The target is an NYN domain-containing protein from Blastococcus sp. TF02A_35, possibly a single domain of it.

Target sequence: MSSASAAAGPASAPVAAAVALLWDLDNVSVSRDDLPDLARALAALVPPQAPRIVAAHYRAYRTHRDMLAEQSFRVLCGGNQPEGTDGVLLRQARRLRRKRGIGQFVLASNDRDFARIATFGSLHVVTLDPTRLSARLRDRANAVTVLARAPAGWRTTTVEPS

Starting binder sequence: MTFDELLAAVQEAFFNADDELLDILEAWWNKNYDRIDDSTDPEELAEYKKEVDQIVADYKKRKGLN

Backbone model:
């Protein structure tokens, strides 16, 4: 008889993951009326103490900053230059890694440019439409969550690729 | 001055900017970001804050704003 390991006792306390939410509002968005509910659904994917960073081009930034700040997002202006929003979020991700030791990023975007986060952290990608998710980003993701509209809000489905 | 305090000040300047000032501030931020991001010197960050304030003040003077 092989010695059976003792029946597993309670699992050791989970190690708190250092995680942040990054939201590319230019890429993952809905109508203005639905945006507050989407923001709440995204925030629910991370612990309450996790940094919540959202970036948008200038006009969306000015339109939505106050509502998003009320939901405890740090709201950053991506300016008017091409890919300015991507750059702002990538800078924040790198800084969060370097200065706060955050190694897990829940990213709401389909854009392949964010695959670079995988060089310094793990990616959990969130999308409203998986047919829009770039292959490069999918290939780098440790998990993909699809948020779908439902009558009572947003339904989530999460897949962890092996 | 911390990075987060400088970032907040720059973001407030973006929020209040018109299109022309936004382009000036965005160019300035992008030019200086790597050094600002690497800085651990509160006096250096305070000097960057003075630069932002001066950019805004010069713009307002040139446009006749107060």
């Amino acid at each position: 008889m092989s010695s059976a390991s003792a029946a597993a006792g309670p699992a050791s306390a989970p190690v708190a993951a250092a995680v942040a939410l990054l939201w590319d509002l230019d890429n993952v968005s809905v109508s203005r009326d639905d945006l507050p509910d989407l923001a709440r659904a995204l925030a629910a994917l991370v612990p309450p103490q996790a940094p919540r960073i959202v970036a948008a081009h200038y006009r969306a930034y000015r339109t939505h900053r106050d509502m998003l700040a009320e939901q405890s997002f740090r709201v950053l202006c991506g300016g008017n230059q091409p890919e300015g929003t991507d750059g702002v979020l990538l800078r924040q991700a790198r800084r969060l890694r370097r200065k706060r030791g955050i190694g897990q990023f829940v990213l709401a975007s389909n854009d392949r440019d964010f695959a670079r986060i995988a060089t310094f952290g793990s990616l959990h990608v969130v999308t409203l439409d998986p047919t829009r998710l770039s292959a490069r980003l999918r290939d780098r993701a440790n998990a993909v969550t699809v948020l779908a509209r439902a009558p009572a809000g947003w339904r989530t489905t999460t897949v962890e690729p092996s | 001055m911390t990075f987060d305090e400088l970032l907040a000040a720059v973001q407030e300047a973006f929020f209040n900017a018109d299109d022309e000032l936004l382009d000036i501030l965005e160019a300035w931020w992008n030019k200086n970001y790597d050094r600002i991001d690497d800085s651990t010197d509160p006096e250096e960050l305070a000097e960057y804050k003075k630069e932002v304030d001066q950019i805004v003040a010069d713009y307002k003077k040139r446009k006749g704003l107060n």

Every structure and binding effect described here is a computational prediction, not a measurement.

## Mutant 1: Gln11Asn/Asp37Glu

I'd call Gln11Asn/Asp37Glu a heavy loser for predicted binding against the parent, the best design so far, which here is the starting binder. In the parent, Gln11 on helix 1 rests against target Leu76 and hydrogen-bonds to target Tyr61 and the backbone of Cys77. Asp37 on helix 2 forms salt bridges with target Arg95 and Arg98. One side chain shortens and the other lengthens, but the mutant has no reliable placement on the target, so we cannot trace the damage to either.

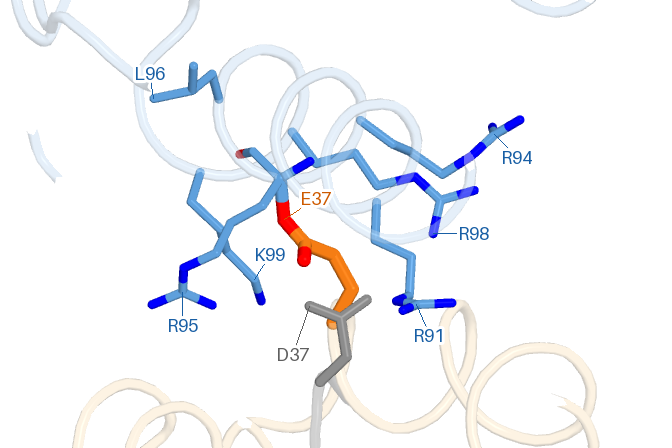
Asp37Glu near target Arg95 and Arg98, with the old side chain gray, the new one orange and target residues blue. Throughout, dashed lines are the polar contacts of just the one model drawn; a bond that most other predictions lack is treated as absent in the text.

## Mutant 2: Glu12Val/Glu26Thr

What Glu12Val/Glu26Thr does to predicted binding is reduce it sharply. Binder Glu12 pairs with target Arg65, while binder Glu26 lies along a target loop, touching Gly79 and Gln81 and hydrogen-bonding to the backbone of Asn80. Both replacements are short, uncharged and less favorable in helices. Any of these differences might explain why the binder finds no dependable position.

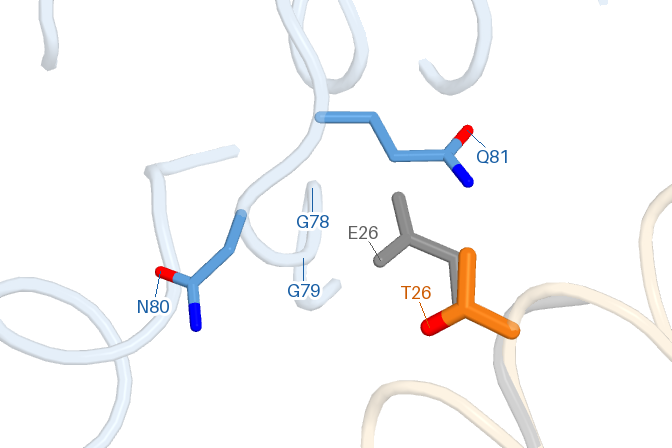
Glu26Thr, overlaid on the parent's pose, beside target residues Gly78 to Gln81.

## Mutant 3: Ala17Thr

Ala17Thr renders the binder far less sticky in the model. Ala17 sits in the loop after the binder's first helix and hydrogen-bonds through its backbone to target Tyr58. Threonine keeps that bond and also presses against the tyrosine, so the contacts do not explain the loss. An extra contact need not make a better design.

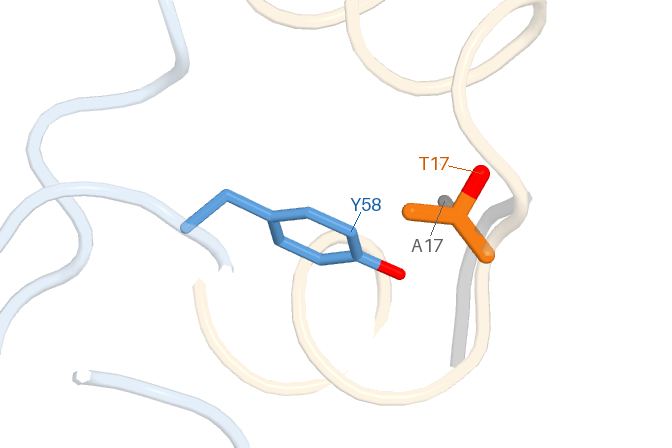
Ala17Thr beside target Tyr58.

## Mutant 4: Gln11Asn/Phe15Tyr/Val52Leu

With Gln11Asn/Phe15Tyr/Val52Leu, the binder is predicted to hold the target much more loosely. Besides shortening Gln11, this adds a hydroxyl to binder Phe15, which nestles against target Tyr61, Arg62 and Arg65. Val52, on binder helix 3, has no lasting contact with the target but could affect the fold. The modelled complex is too uncertain to separate these effects.

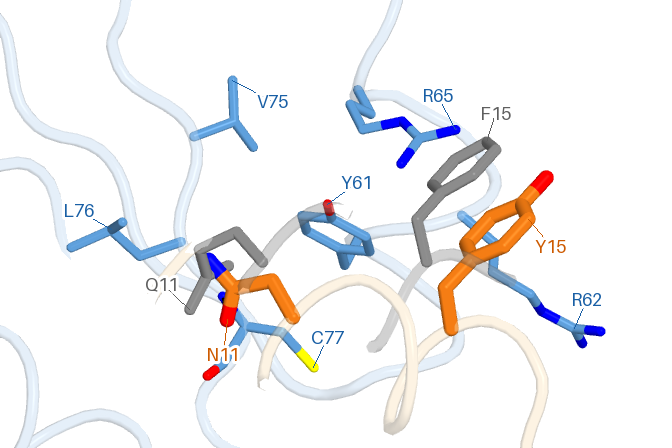
Gln11Asn and Phe15Tyr with target Tyr61, Arg62, Arg65 and Val75 to Cys77.

## Mutant 5: Phe15Tyr/Asp37Glu/Gln54Lys

What Phe15Tyr/Asp37Glu/Gln54Lys does, basically, is cut predicted binding severely. The Phe15 and Asp37 substitutions look conservative, yet they disturb both ends of the interface, at target Tyr61 and at target Arg95. Binder Gln54, on helix 3, makes no regular target contact, though lysine adds positive charge to a binder facing many arginines. No clear binding mode emerges, and the cause remains open.

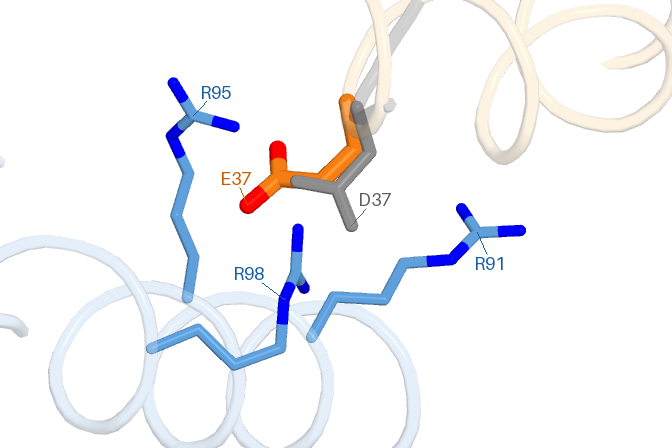
Asp37Glu, overlaid on the parent's pose, near target Arg91, Arg95 and Arg98.

## Mutant 6: Leu7Val/Phe14Val/Phe15Val

I'd count Leu7Val/Phe14Val/Phe15Val as a major loss for predicted binding. On binder helix 1, Leu7 touches target Arg74 and Leu76, Phe14 covers target Cys77, and Phe15 meets the target helix carrying Tyr61. Valine is hydrophobic too, but smaller. Together the mutations probably strip away too much packing surface, and the binder no longer docks convincingly.

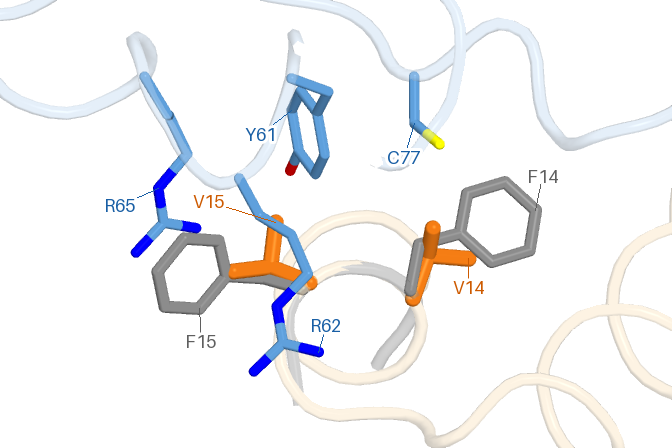
Phe14Val and Phe15Val, overlaid on the parent's pose, with target Tyr61, Arg62, Arg65 and Cys77.

## Mutant 7: Glu26Asp/Asp37Asn

The computed effect of Glu26Asp/Asp37Asn is to weaken binding greatly. Aspartate at binder position 26 keeps the charge but has less reach toward the target's Asn80 loop. Asparagine at position 37 keeps the size but cannot form salt bridges with target Arg95 and Arg98. Either could be costly, and the model offers no trustworthy arrangement to inspect.

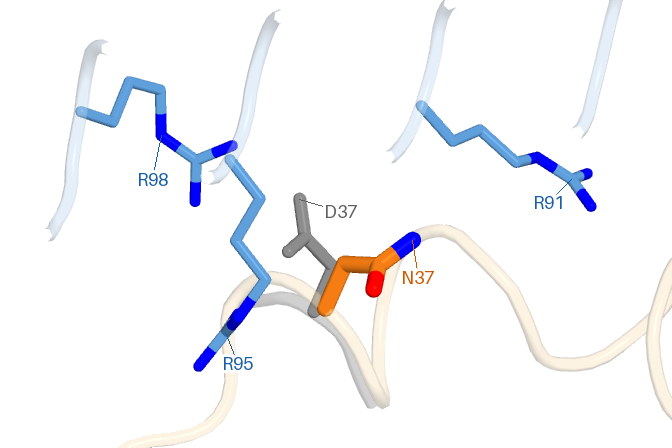
Asp37Asn, overlaid on the parent's pose, near target Arg91, Arg95 and Arg98.

## Mutant 8: Glu12Thr/Phe15Met/Leu22Tyr

Glu12Thr/Phe15Met/Leu22Tyr leaves the binder much less sticky, by prediction. It removes the charge that pairs with target Arg65 and trades the Phe15 ring for a flexible chain. It also puts a bulky ring on binder helix 2, where Leu22 fits against target Tyr58 and Gly79. Lost attraction and crowding are both plausible, but the mutant's position is unresolved.

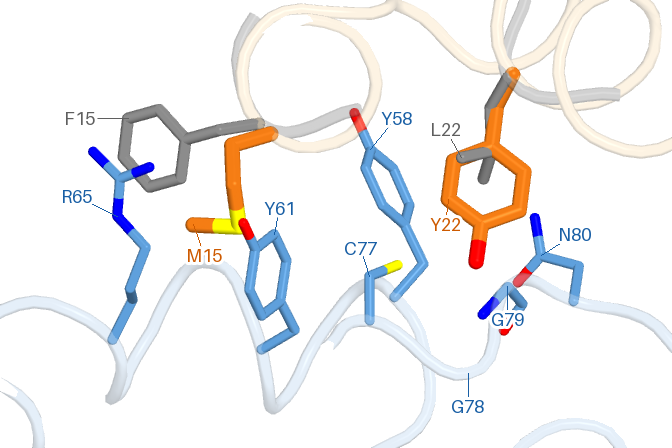
Leu22Tyr and Phe15Met, overlaid on the parent's pose, with target Tyr58, Tyr61, Arg65 and Cys77 to Asn80.

## Mutant 9: Phe3Tyr/Leu7Phe/Gln11Val

As for Phe3Tyr/Leu7Phe/Gln11Val, it is expected to bind far more weakly. These positions run along one face of binder helix 1, with Phe3 leaning on target Arg95 and the others on the target strand around Leu76. Positions 3 and 7 grow, while position 11 loses its hydrogen-bonding amide. The binder fails to settle on the target, and no single mutation can be blamed.

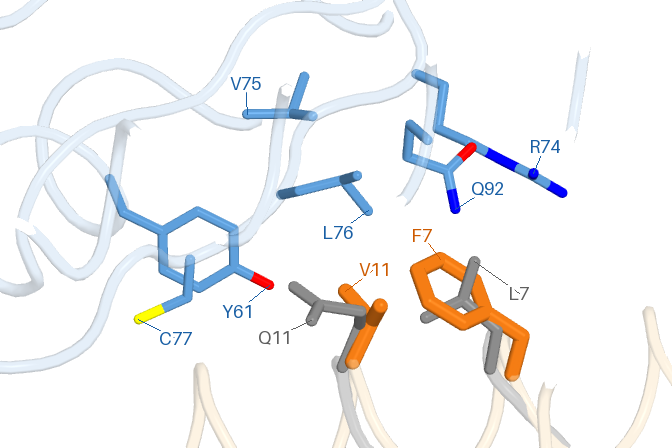
Leu7Phe and Gln11Val, overlaid on the parent's pose, with target Tyr61, Arg74 to Cys77 and Gln92.

## Mutant 10: Gln11Asn

By itself, Gln11Asn lowers predicted binding drastically. Asparagine offers the same amide as glutamine on a chain one carbon shorter, and this alone leaves the complex ill-defined. We might infer that, with the rest of the starting binder unchanged, the shorter chain has trouble reaching the backbone of target Cys77. The mutation may also account for mutants 1 and 4, so those say little about their other substitutions.

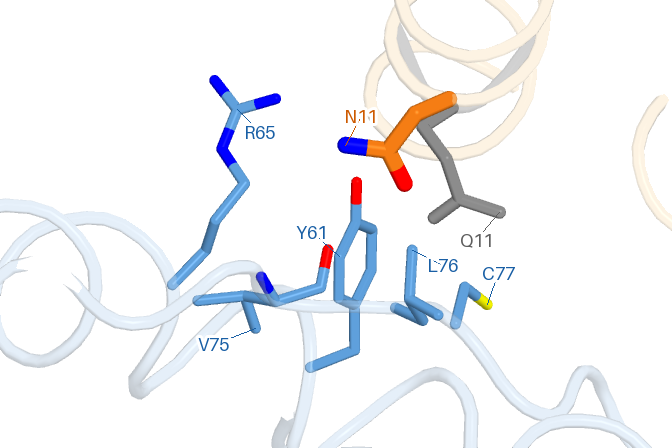
Gln11Asn, overlaid on the parent's pose, with target Tyr61, Arg65 and Val75 to Cys77.

## Mutant 11: Gln11Asn/Glu26His

I'd call Gln11Asn/Glu26His a winner for predicted binding. Binder Asn11 now reproduces the glutamine's contacts with target Tyr61, Leu76 and Cys77. Binder His26 gives up the glutamate's contacts with target Asn80 and Gln81, lying instead against Gly78 and Gly79 and hydrogen-bonding to the Gly78 backbone. Elsewhere, binder Asp19 gains a salt bridge with target Arg59.

Compare mutant 10: adding His26 turns a large loss into a gain. Perhaps its grip on the loop seats the binder so that the shorter amide can reach. We do not know what His26 would do without Asn11. This double mutant becomes the parent.

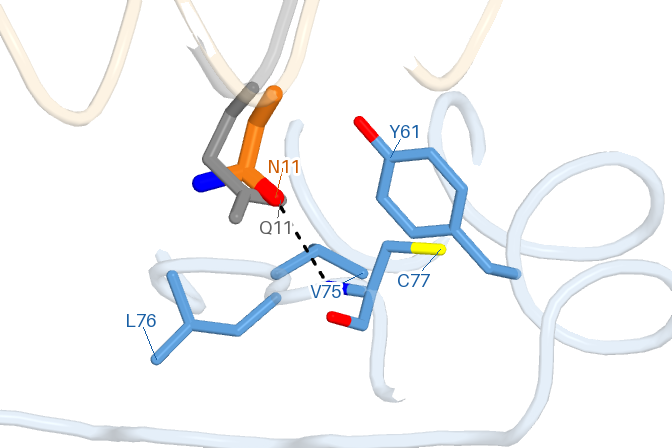
Gln11Asn with target Tyr61, Val75, Leu76 and Cys77.

## Mutant 12: Leu7Glu

What Leu7Glu does to modelled binding, relative to the new parent, is improve it. Binder Leu7 simply rests against target Arg74 and Leu76. Glutamate still touches Leu76, but adds a salt bridge to Arg74 and a hydrogen bond to target Gln92. Binder His26 also picks up a bond to the target's Cys77 backbone. The site is partly greasy and partly polar, which probably suits a carbon stem with a charged tip. Glu7 is carried forward.

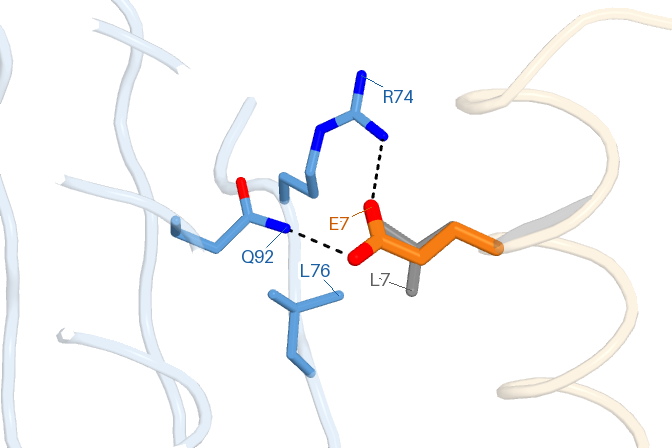
Leu7Glu with target Arg74, Leu76 and Gln92.

## Mutant 13: Asn30Trp

Asn30Trp makes the binder less sticky in the prediction. Asn30, on binder helix 2, hydrogen-bonds to target Arg91. Tryptophan replaces that bond with packing against target Val88 and Arg91. The added surface apparently does not repay the lost polar interaction, and Asn30 stays.

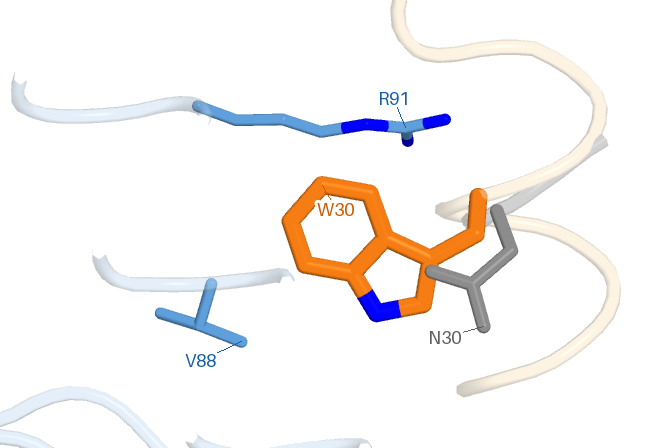
Asn30Trp beside target Val88 and Arg91.

## Mutant 14: Glu7Lys/Asn11Val/Leu22Asp

With Glu7Lys/Asn11Val/Leu22Asp, the modelled hold on the target is far looser. Lysine brings a positive charge up to target Arg74, valine has no side-chain group to bond with the target's Cys77 backbone, and aspartate puts a charge where leucine meets target Tyr58. Each looks unfavorable, but with no credible docked structure we cannot apportion the loss.

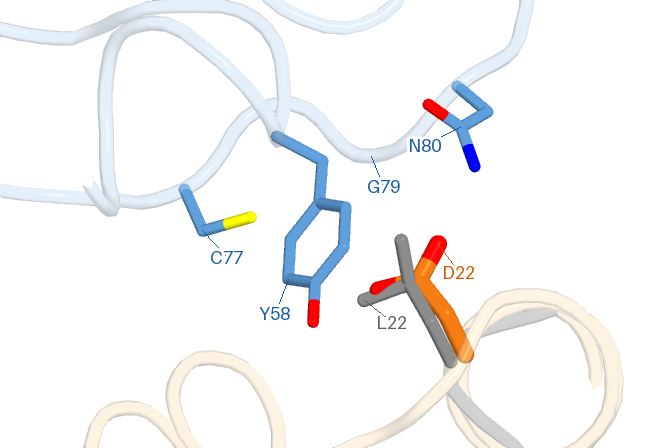
Leu22Asp, overlaid on the parent's pose, with target Tyr58, Cys77, Gly79 and Asn80.

## Mutant 15: Asp37Glu

Taken alone, Asp37Glu reduces predicted binding. Glutamate retains the salt bridges to target Arg95 and Arg98, and binder Asp38 gains one to Arg98. However, the hydrogen bond from the backbone of binder residue 37 to Arg95 gives way to simple packing. The shorter aspartate may hold this end of helix 2 in a better position, so the parent keeps it.

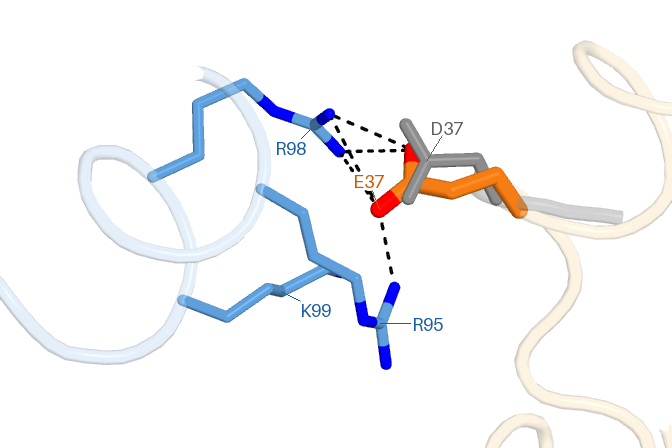
Asp37Glu with target Arg95, Arg98 and Lys99.

## Mutant 16: Asp23Glu/His26Gln/Thr40Glu

I'd rate Asp23Glu/His26Gln/Thr40Glu a gain for predicted binding. Binder Asp23 only grazes target Asn80, whereas the longer glutamate hydrogen-bonds to it. Gln26 bonds to the target's Gly78 backbone, in place of the histidine's bond to Cys77 and its packing along the glycines. In the loop after binder helix 2, Thr40 has no persistent partner, but Glu40 forms a salt bridge with target Lys99.

Binder Phe14 also gains a bond from its backbone to target Arg62, and binder Leu22 now touches target Asn80. The credit belongs to the mutations as a set, and all three enter the parent.

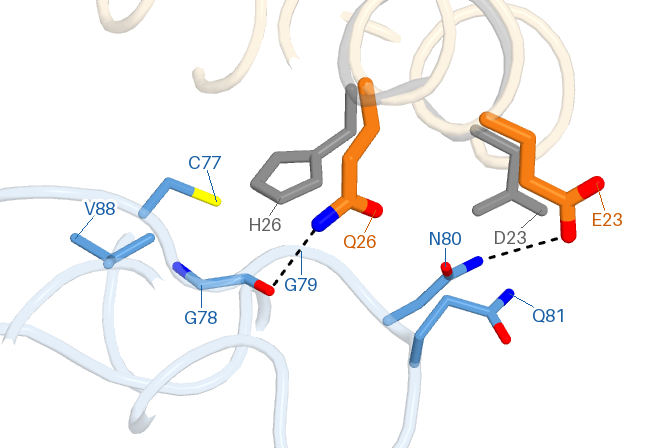
His26Gln and Asp23Glu with target Cys77 to Gln81 and Val88.

## Mutant 17: Asp4Tyr

What Asp4Tyr does to computed binding is essentially nothing. Near the start of binder helix 1, Asp4 engages target Arg74 through a salt bridge, a backbone hydrogen bond and packing. Tyrosine keeps only the packing. Perhaps the ring compensates, or binder Glu7 already satisfies that arginine's charge. The parent retains Asp4.

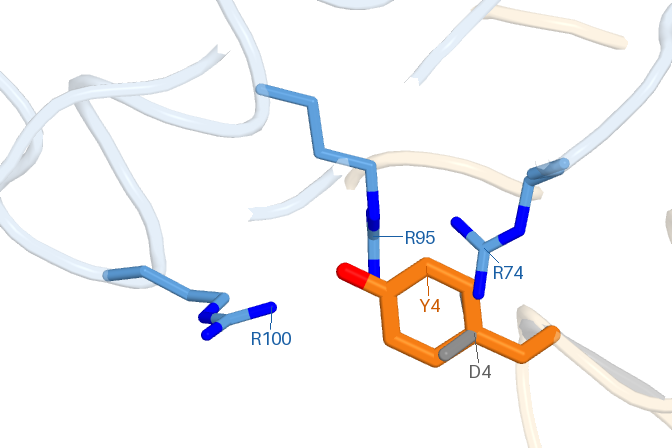
Asp4Tyr with target Arg74, Arg95 and Arg100.

## Mutant 18: Glu23Thr

Glu23Thr makes the binder neither more nor less sticky to any clear degree in the model. Threonine preserves the hydrogen bond to target Asn80, while binder Asp19 and Gln26 come to rest against target Tyr58 and Gln81, respectively. This suggests that position 23 needs neither a charge nor a long chain to serve Asn80. Glu23 remains.

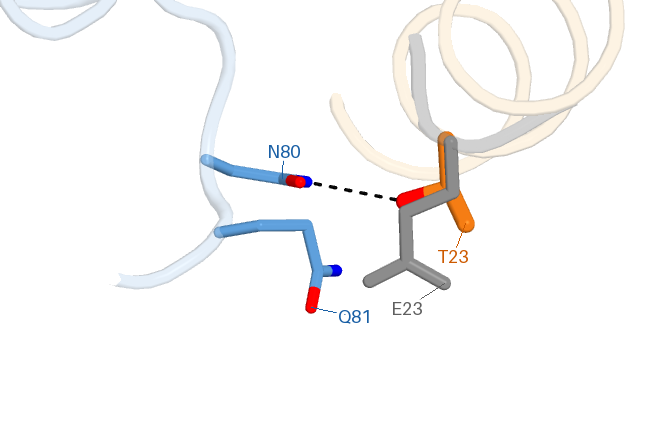
Glu23Thr beside target Asn80 and Gln81.

## What the target wants

The best design is mutant 16, which differs from the start by Leu7Glu/Gln11Asn/Asp23Glu/Glu26Gln/Thr40Glu. It is predicted to bind far better, with a confidently modelled interface.

Final binder sequence: MTFDELEAAVNEAFFNADDELLEILQAWWNKNYDRIDDSEDPEELAEYKKEVDQIVADYKKRKGLN

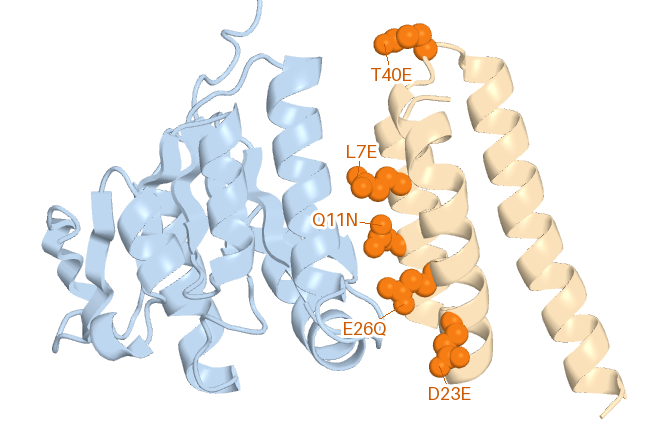
The whole final complex, with the target pale blue, the binder pale orange and side chains that differ from the start as orange spheres.

The predictions favor acidic side chains facing this target's many basic residues. Binder Glu7 meets target Arg74, Glu12 meets Arg65, Asp37 meets Arg95 and Arg98, and Glu40 meets Lys99. The evidence is most direct at position 7, where glutamate beats leucine, and at position 37, where aspartate beats glutamate. The charge at position 4 appears dispensable.

They also favor hydrogen-bonding groups along the target's strand and loop from Cys77 to Asn80. Binder position 11 wants an amide, with asparagine succeeding only alongside histidine or glutamine at position 26. Position 23 accepts glutamate or threonine, and the small, polar Asn30 suits target Arg91.

Binder Phe3, Phe14, Phe15, Leu22 and Tyr33 supply packing against target Arg95, Cys77, Tyr61, Tyr58 and Arg91, respectively. Keeping them is the cautious choice, although Tyr33 is untested and the others change only in combinations.

The predictions disfavor threonine at binder position 17, tryptophan at 30, and shrinking the hydrophobic face of helix 1 all at once. They also warn against assuming that a conservative mutation is safe: a single carbon can matter greatly, and its effect can depend on a residue in another helix.